Q: How does a binder grip a surface that mixes greasy side chains, charges and exposed loop backbone, when every polar group it buries must give up water? The site is on a phage tail assembly protein from bacteria, and the binder is a nanobody.

The target sequence: MSVSIKKQNDDVFEVTVADSITTIHEVTVTNQRLSDLTDNNVTKIQLLEFSFRFLLQREPNTSILSSFDINVISKYFSNYKDEVRRWCDEG

The starting nanobody: EVQLLESGGGEVQPGGSLRLSCAASGFTISDYNMSWYRQAPGKQREWVSVIMSSGKTYYAESVKGRFTISRDNAKNTLYLQMSSLRAEDTAVYYCAKEELENEFRRTLYWGQGTLVTVKP

A: It has to balance a close fit against the need for polar partners. All structures and binding effects here are computed estimates that only experiments could confirm. Residues are numbered sequentially along each chain, without an antibody numbering scheme.

Q: In the binder's CDR3 loop, N102 rests against target Y76. What is the net effect of N102L?

A: A predicted net loss in binding. The mutant has no reliably modelled position on the target, so its contacts cannot explain why.

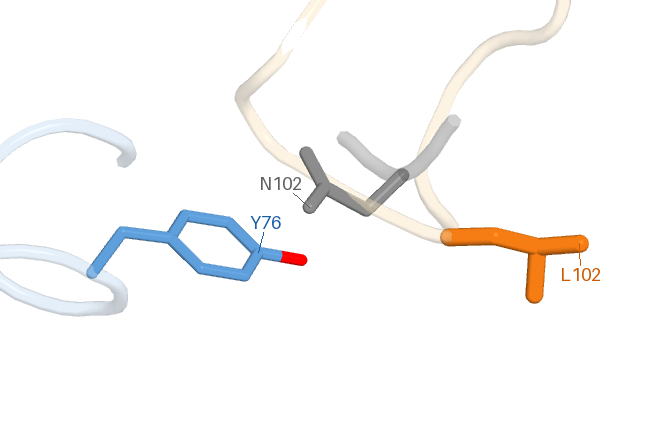
N102L is shown beside target Y76, with the old side chain gray, the new one orange and target residues blue. Here and below, any dashes link polar atoms that lie close in one sampled model; some don't hold up in repeat predictions, and the text doesn't count them.

Q: What would you expect from N102F, which offers target Y76 an aromatic neighbor?

A: Expect much weaker binding, again with no dependable placement. Since leucine and phenylalanine both fare worse, this position may need asparagine's small polar amide or the backbone shapes it allows.

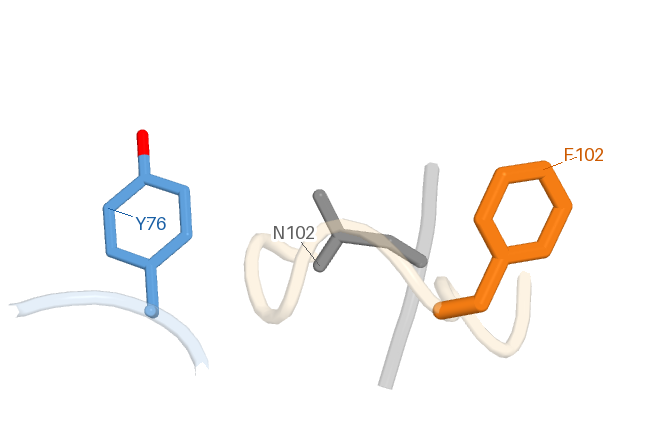
N102F is shown with target Y76.

Q: Binder E98, in CDR3, hydrogen-bonds to the backbone and side chain of target S66. Does the E98N mutant hold on any differently?

A: Yes, it is predicted to lose much of its hold, and its placement is uncertain. Asparagine is shorter and neutral, so it probably cannot reproduce glutamate's bonds to that target loop.

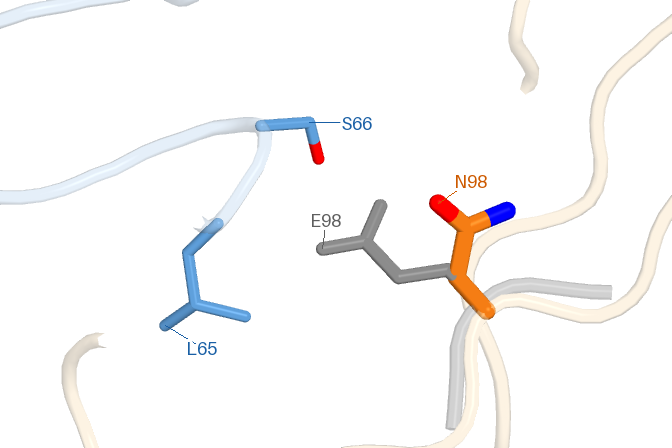
E98N is shown with target L65 and S66.

Q: Binder F104, also in CDR3, sits among target L55, E59, I64, V72, Y76 and F77, and its backbone bonds to that of target L65. Does F104H help or hurt?

A: It hurts predicted binding. Histidine hydrogen-bonds to target E59 and still touches Y76 and F77, but the other contacts go, and binder L100 leaves target L65. A polar ring seems a poor match for this largely hydrophobic pocket.

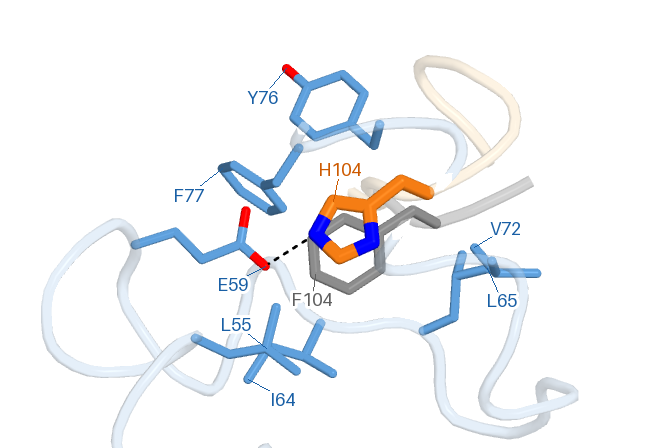
F104H is shown among target L55, E59, I64, L65, V72, Y76 and F77.

Q: In CDR2, binder M52 lies against target S66. What is the net effect of M52L?

A: A computed net gain, making this the current lead. Leucine touches target E26 and S67, while binder Y58 gains contact with target Q8 and binder R106 hydrogen-bonds to target S66. The shorter, less flexible side chain may seat better against the target's strands.

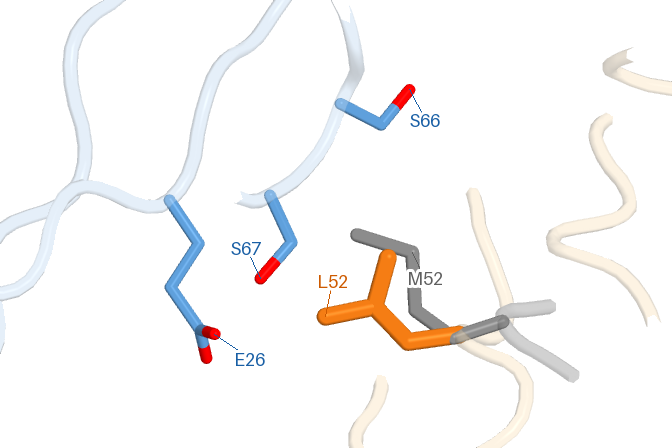
M52L is shown with target E26, S66 and S67.

Q: In the current lead, CDR2 residue K56 only grazes target Q8 and E26. What would you expect from K56R?

A: Expect stronger binding, and the change is carried forward. Arginine forms a salt bridge with target E26. The charge is the same, so its longer reach and broad guanidinium group probably make the difference.

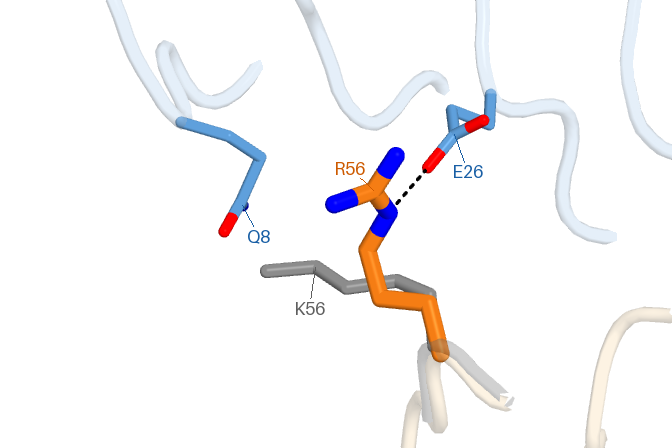
K56R is shown with target Q8 and E26.

Q: Nearby, binder Y58 lies across target strand residues Q8, E14, I24 and E26, and hydrogen-bonds to E26. Does Y58N alter the hold?

A: Yes, the modelled hold weakens. Asparagine merely brushes target E14, and binder L52 loses its contacts, although binder framework residue R45 picks up target I21 and T22. A small amide apparently cannot cover the surface that the ring spans.

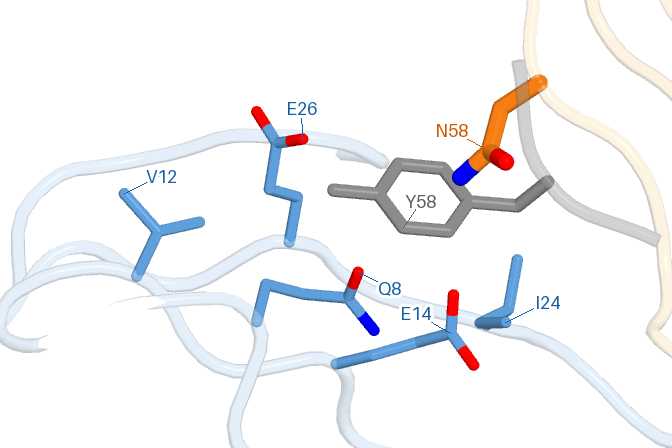
Y58N is shown with target Q8, V12, E14, I24 and E26.

Q: Binder E98 bonds to target S66 and touches L65, while binder F104 fills the pocket that includes target F68, V72 and F77. Does E98W+F104R help or hurt?

A: It hurts badly in the prediction, leaving no trustworthy bound arrangement. Losing the carboxylate and putting a charge into a greasy pocket are both plausible causes, but this mutant cannot separate them.

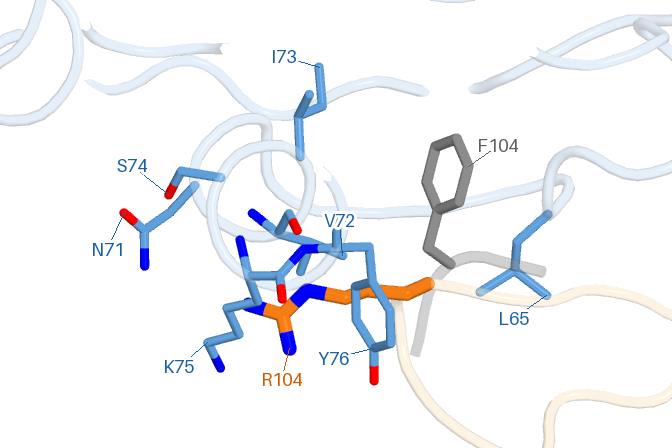
F104R, from the mutant laid onto the earlier design's pose, is shown with target L65 and N71 through Y76.

Q: Binder Y58 covers the strands around target E26. In CDR3, R106 hydrogen-bonds to target S66 and the backbone of T62, S63 and I64, and leans on I64 and L65. What is the net effect of Y58W+R106I?

A: A net loss in predicted binding. Tryptophan touches target E14, I24, H25 and E26 but lacks tyrosine's hydrogen bond. Isoleucine lies along target S63 through L65, with only its backbone bond to S63 preserved among the hydrogen bonds. Either change could be responsible.

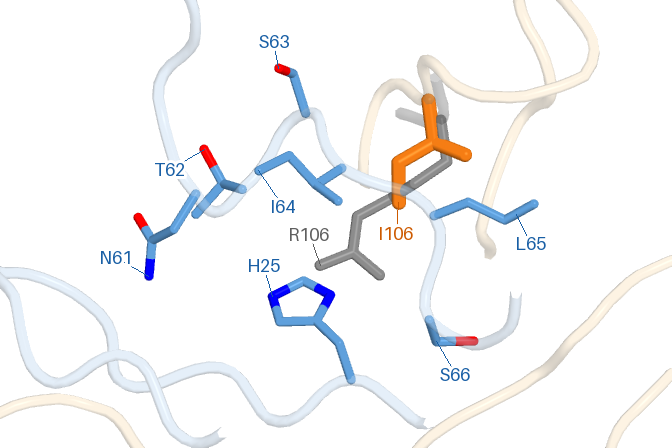
R106I is shown with target H25 and N61 through S66.

Q: In CDR3, E101 has no steady contact with the target, while F104 occupies the hydrophobic pocket. What would you expect from E101I+F104L?

A: Expect stronger binding, so both changes join the current lead. Leucine keeps the backbone bond to target L65 and touches F68, V72, Y76 and F77, giving up L55, E59 and I64. Binder I101 has no steady partner either, but binder E103 now rests on target Y76 and hydrogen-bonds to it. The loop may settle more favorably, though neither change can take the credit alone.

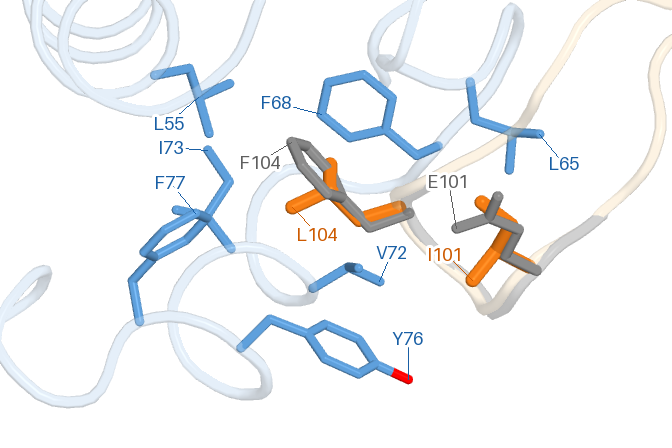
E101I+F104L is shown with target L55, L65, F68, V72, I73, Y76 and F77.

Q: Binder V50, in CDR2, only just reaches target I24. Does the V50W mutant hold on any differently?

A: Yes, it is predicted to lose hold. Tryptophan contacts target I24 and S66, and new hydrogen bonds appear elsewhere, but binder L52 loses target E26 and S67, and binder Y58 loses target E14. The bulky ring may gain its contacts at its neighbors' expense.

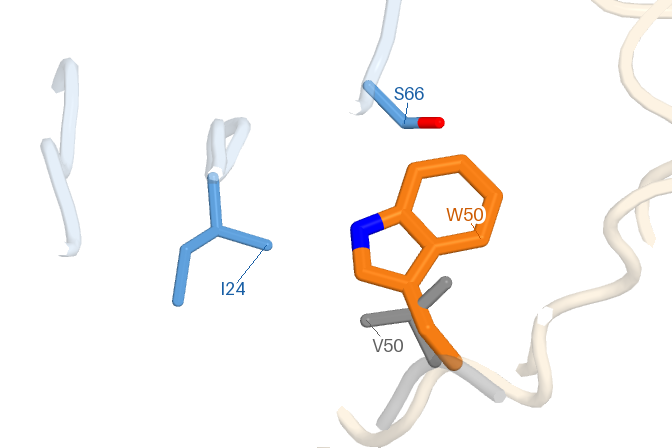
V50W is shown with target I24 and S66.

Q: Binder L52 sits against target E26 and S67. Does L52Y help or hurt?

A: It hurts computed binding. Tyrosine touches target S66 and S67 and bonds to the S66 backbone. Despite some added contacts elsewhere, binder Y58 comes away from target E14 and I24, and binder R105 no longer rests on target E59. Extra bulk here probably shifts how the binder sits.

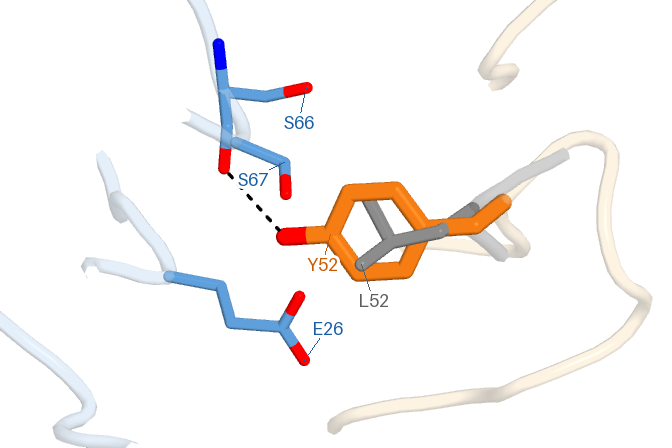
L52Y is shown with target E26, S66 and S67.

Q: Binder R106 runs along the target from T62 to S66. What is the net effect of R106I by itself?

A: A predicted net loss. The backbone bond to target S63 and contact with S63 and L65 survive, but the side-chain hydrogen bonds disappear, and binder E98 loses touch with target L65. This change could therefore account for the Y58W+R106I result, leaving the effect of Y58W unresolved.

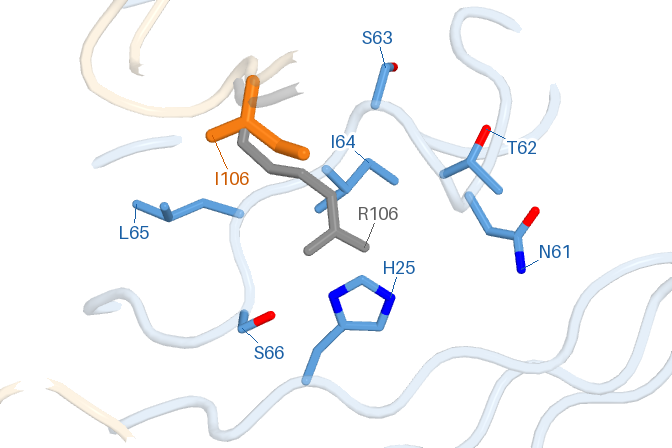
R106I is shown with target H25 and the stretch from N61 to S66.

Q: Binder L100, in CDR3, touches target L65. What would you expect from L100P?

A: Expect stronger binding, and this becomes the current lead. Proline touches the same residue, so the contacts do not explain the gain. Its ring restricts the backbone and may lower the cost of holding CDR3 in its bound shape.

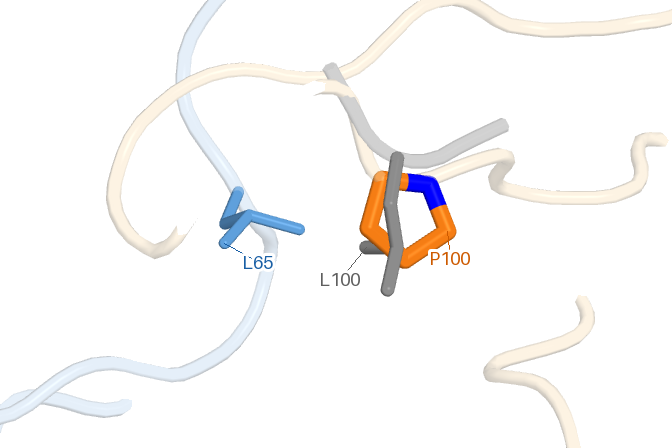
L100P is shown with target L65.

Q: Binder E98 still lies against target L65 and S66, hydrogen-bonding to the latter. Does E98P alter the hold?

A: Yes, the predicted hold is far weaker, and no convincing complex emerges. Proline has no side-chain group to accept those bonds, and it may also distort the base of the loop.

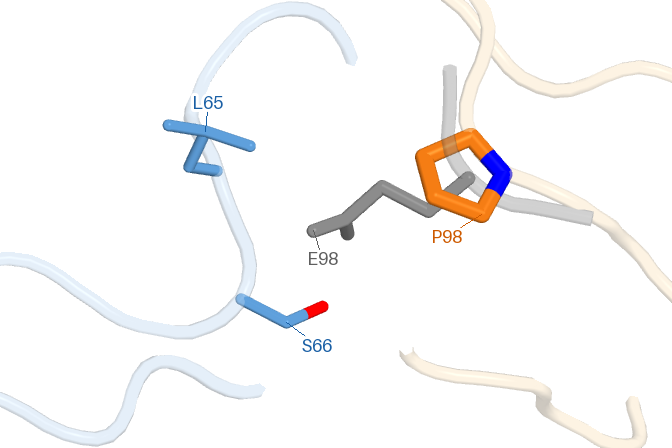
E98P, laid onto the earlier design's pose, is shown with target L65 and S66.

Q: Does R106G, removing the binder side chain that runs along target T62 to S66, help or hurt?

A: Neither: predicted binding is about the same, and the current lead keeps arginine. Glycine retains only the backbone bond to target S63. That suggests arginine's side-chain bonds bring little net benefit, and that isoleucine's penalty comes from branching close to the backbone.

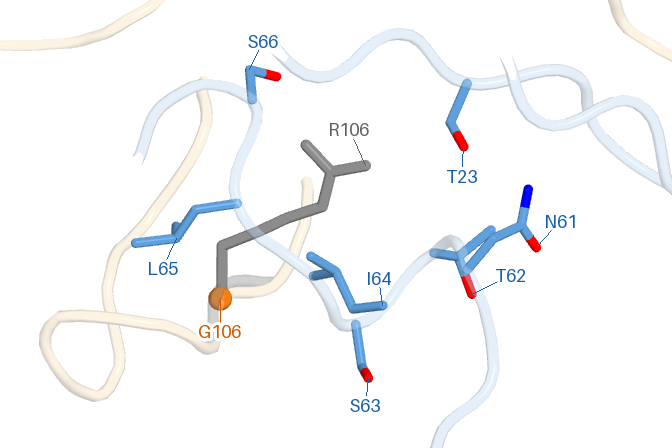
R106G is shown with target T23 and N61 through S66.

Q: What is the net effect of E98R, which reverses the charge of the binder residue bonded to target S66?

A: A large computed loss, with no reliable placement. Arginine donates hydrogen bonds where glutamate accepts them. Together with asparagine and proline, it points to a need for a carboxylate with enough reach.

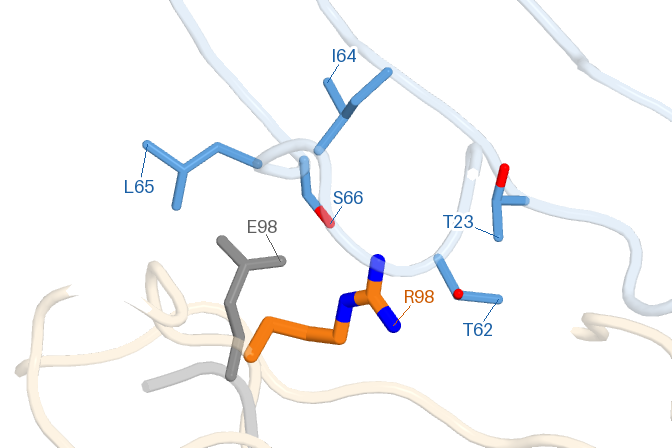
E98R, laid onto the earlier design's pose, is shown with target T23, T62, I64, L65 and S66.

Q: Binder Y58 spans target Q8, E14, I24 and E26. What would you expect from Y58V?

A: Expect weaker binding. Valine reaches only target E14, while binder L52 loses target E26 and binder P100 loses target L65. Small side chains fall short whether polar or greasy, so tyrosine's breadth, and perhaps its hydrogen bond, seems to matter.

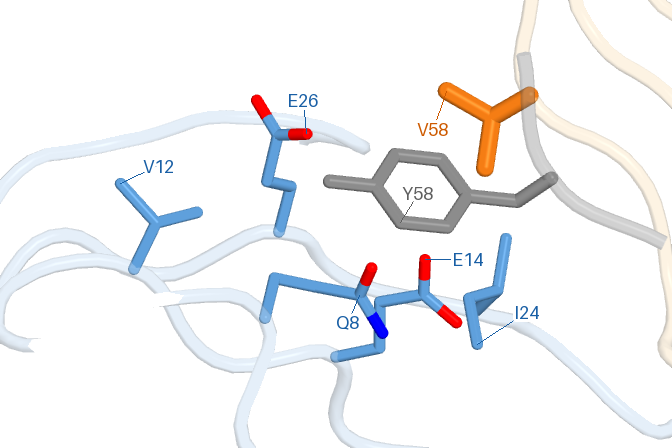
Y58V is shown with target Q8, V12, E14, I24 and E26.

Q: Binder L104 nestles among target F68, V72, Y76 and F77, and binder R106 follows target T62 to S66. Does L104Y+R106T hold on any differently?

A: Yes, it is predicted to hold far less well. Tyrosine adds target L55, E59 and I64, with a hydrogen bond to E59, but loses V72. Threonine touches target S63 and L65, and both positions keep their backbone bonds. Binder E103 and R105 no longer lie against target Y76 and E59, respectively. A hydroxyl in the pocket or threonine's isoleucine-like branching could be costly, but neither change is isolated.

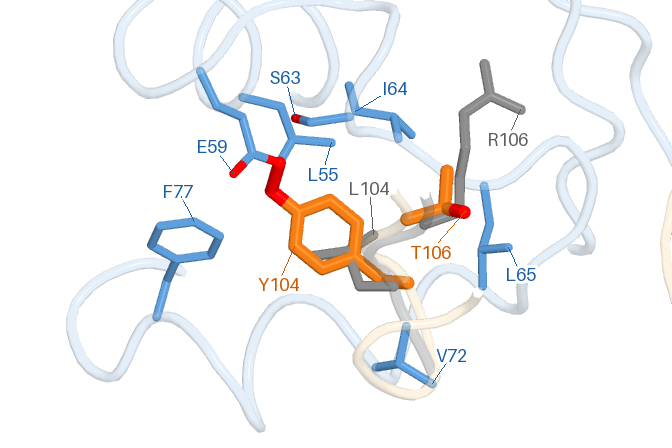
L104Y+R106T is shown with target L55, E59, S63, I64, L65, V72 and F77.

Q: Which design comes out best overall?

A: The one carrying M52L+K56R+L100P+E101I+F104L, which is predicted to bind far better than the start and has a confidently modelled interface.

Its sequence: EVQLLESGGGEVQPGGSLRLSCAASGFTISDYNMSWYRQAPGKQREWVSVILSSGRTYYAESVKGRFTISRDNAKNTLYLQMSSLRAEDTAVYYCAKEEPINELRRTLYWGQGTLVTVKP

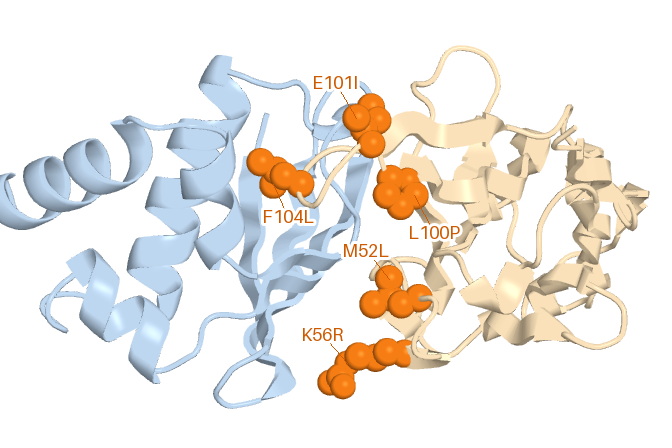
The whole final complex is shown with the target pale blue, the binder pale orange and the side chains that differ from the start as orange spheres.

Q: What does this target want from a binder?

A: In CDR3, the predictions most strongly favor glutamate at 98, bonded to target S66. They also favor proline at 100, asparagine at 102 and a nonpolar side chain at 104 for the pocket of target F68, V72, Y76 and F77, where leucine does best in the company of binder I101. On either side, binder E103 and R105 form salt bridges with target K75 and E59, though no mutant tests them. At 106, the backbone bond to target S63 appears sufficient, with arginine or glycine.

In CDR2, they favor a group gathered around target I24 and E26: compact valine and leucine at 50 and 52, arginine at 56 for the salt bridge, and tyrosine at 58 to cover the strands. They argue against replacing the carboxylate at 98, large aromatics at 50 or 52, small residues at 58, bulky hydrophobics at 102, histidine at 104 and isoleucine at 106. Throughout, they tend to favor side chains that fit while leaving their neighbors' contacts intact.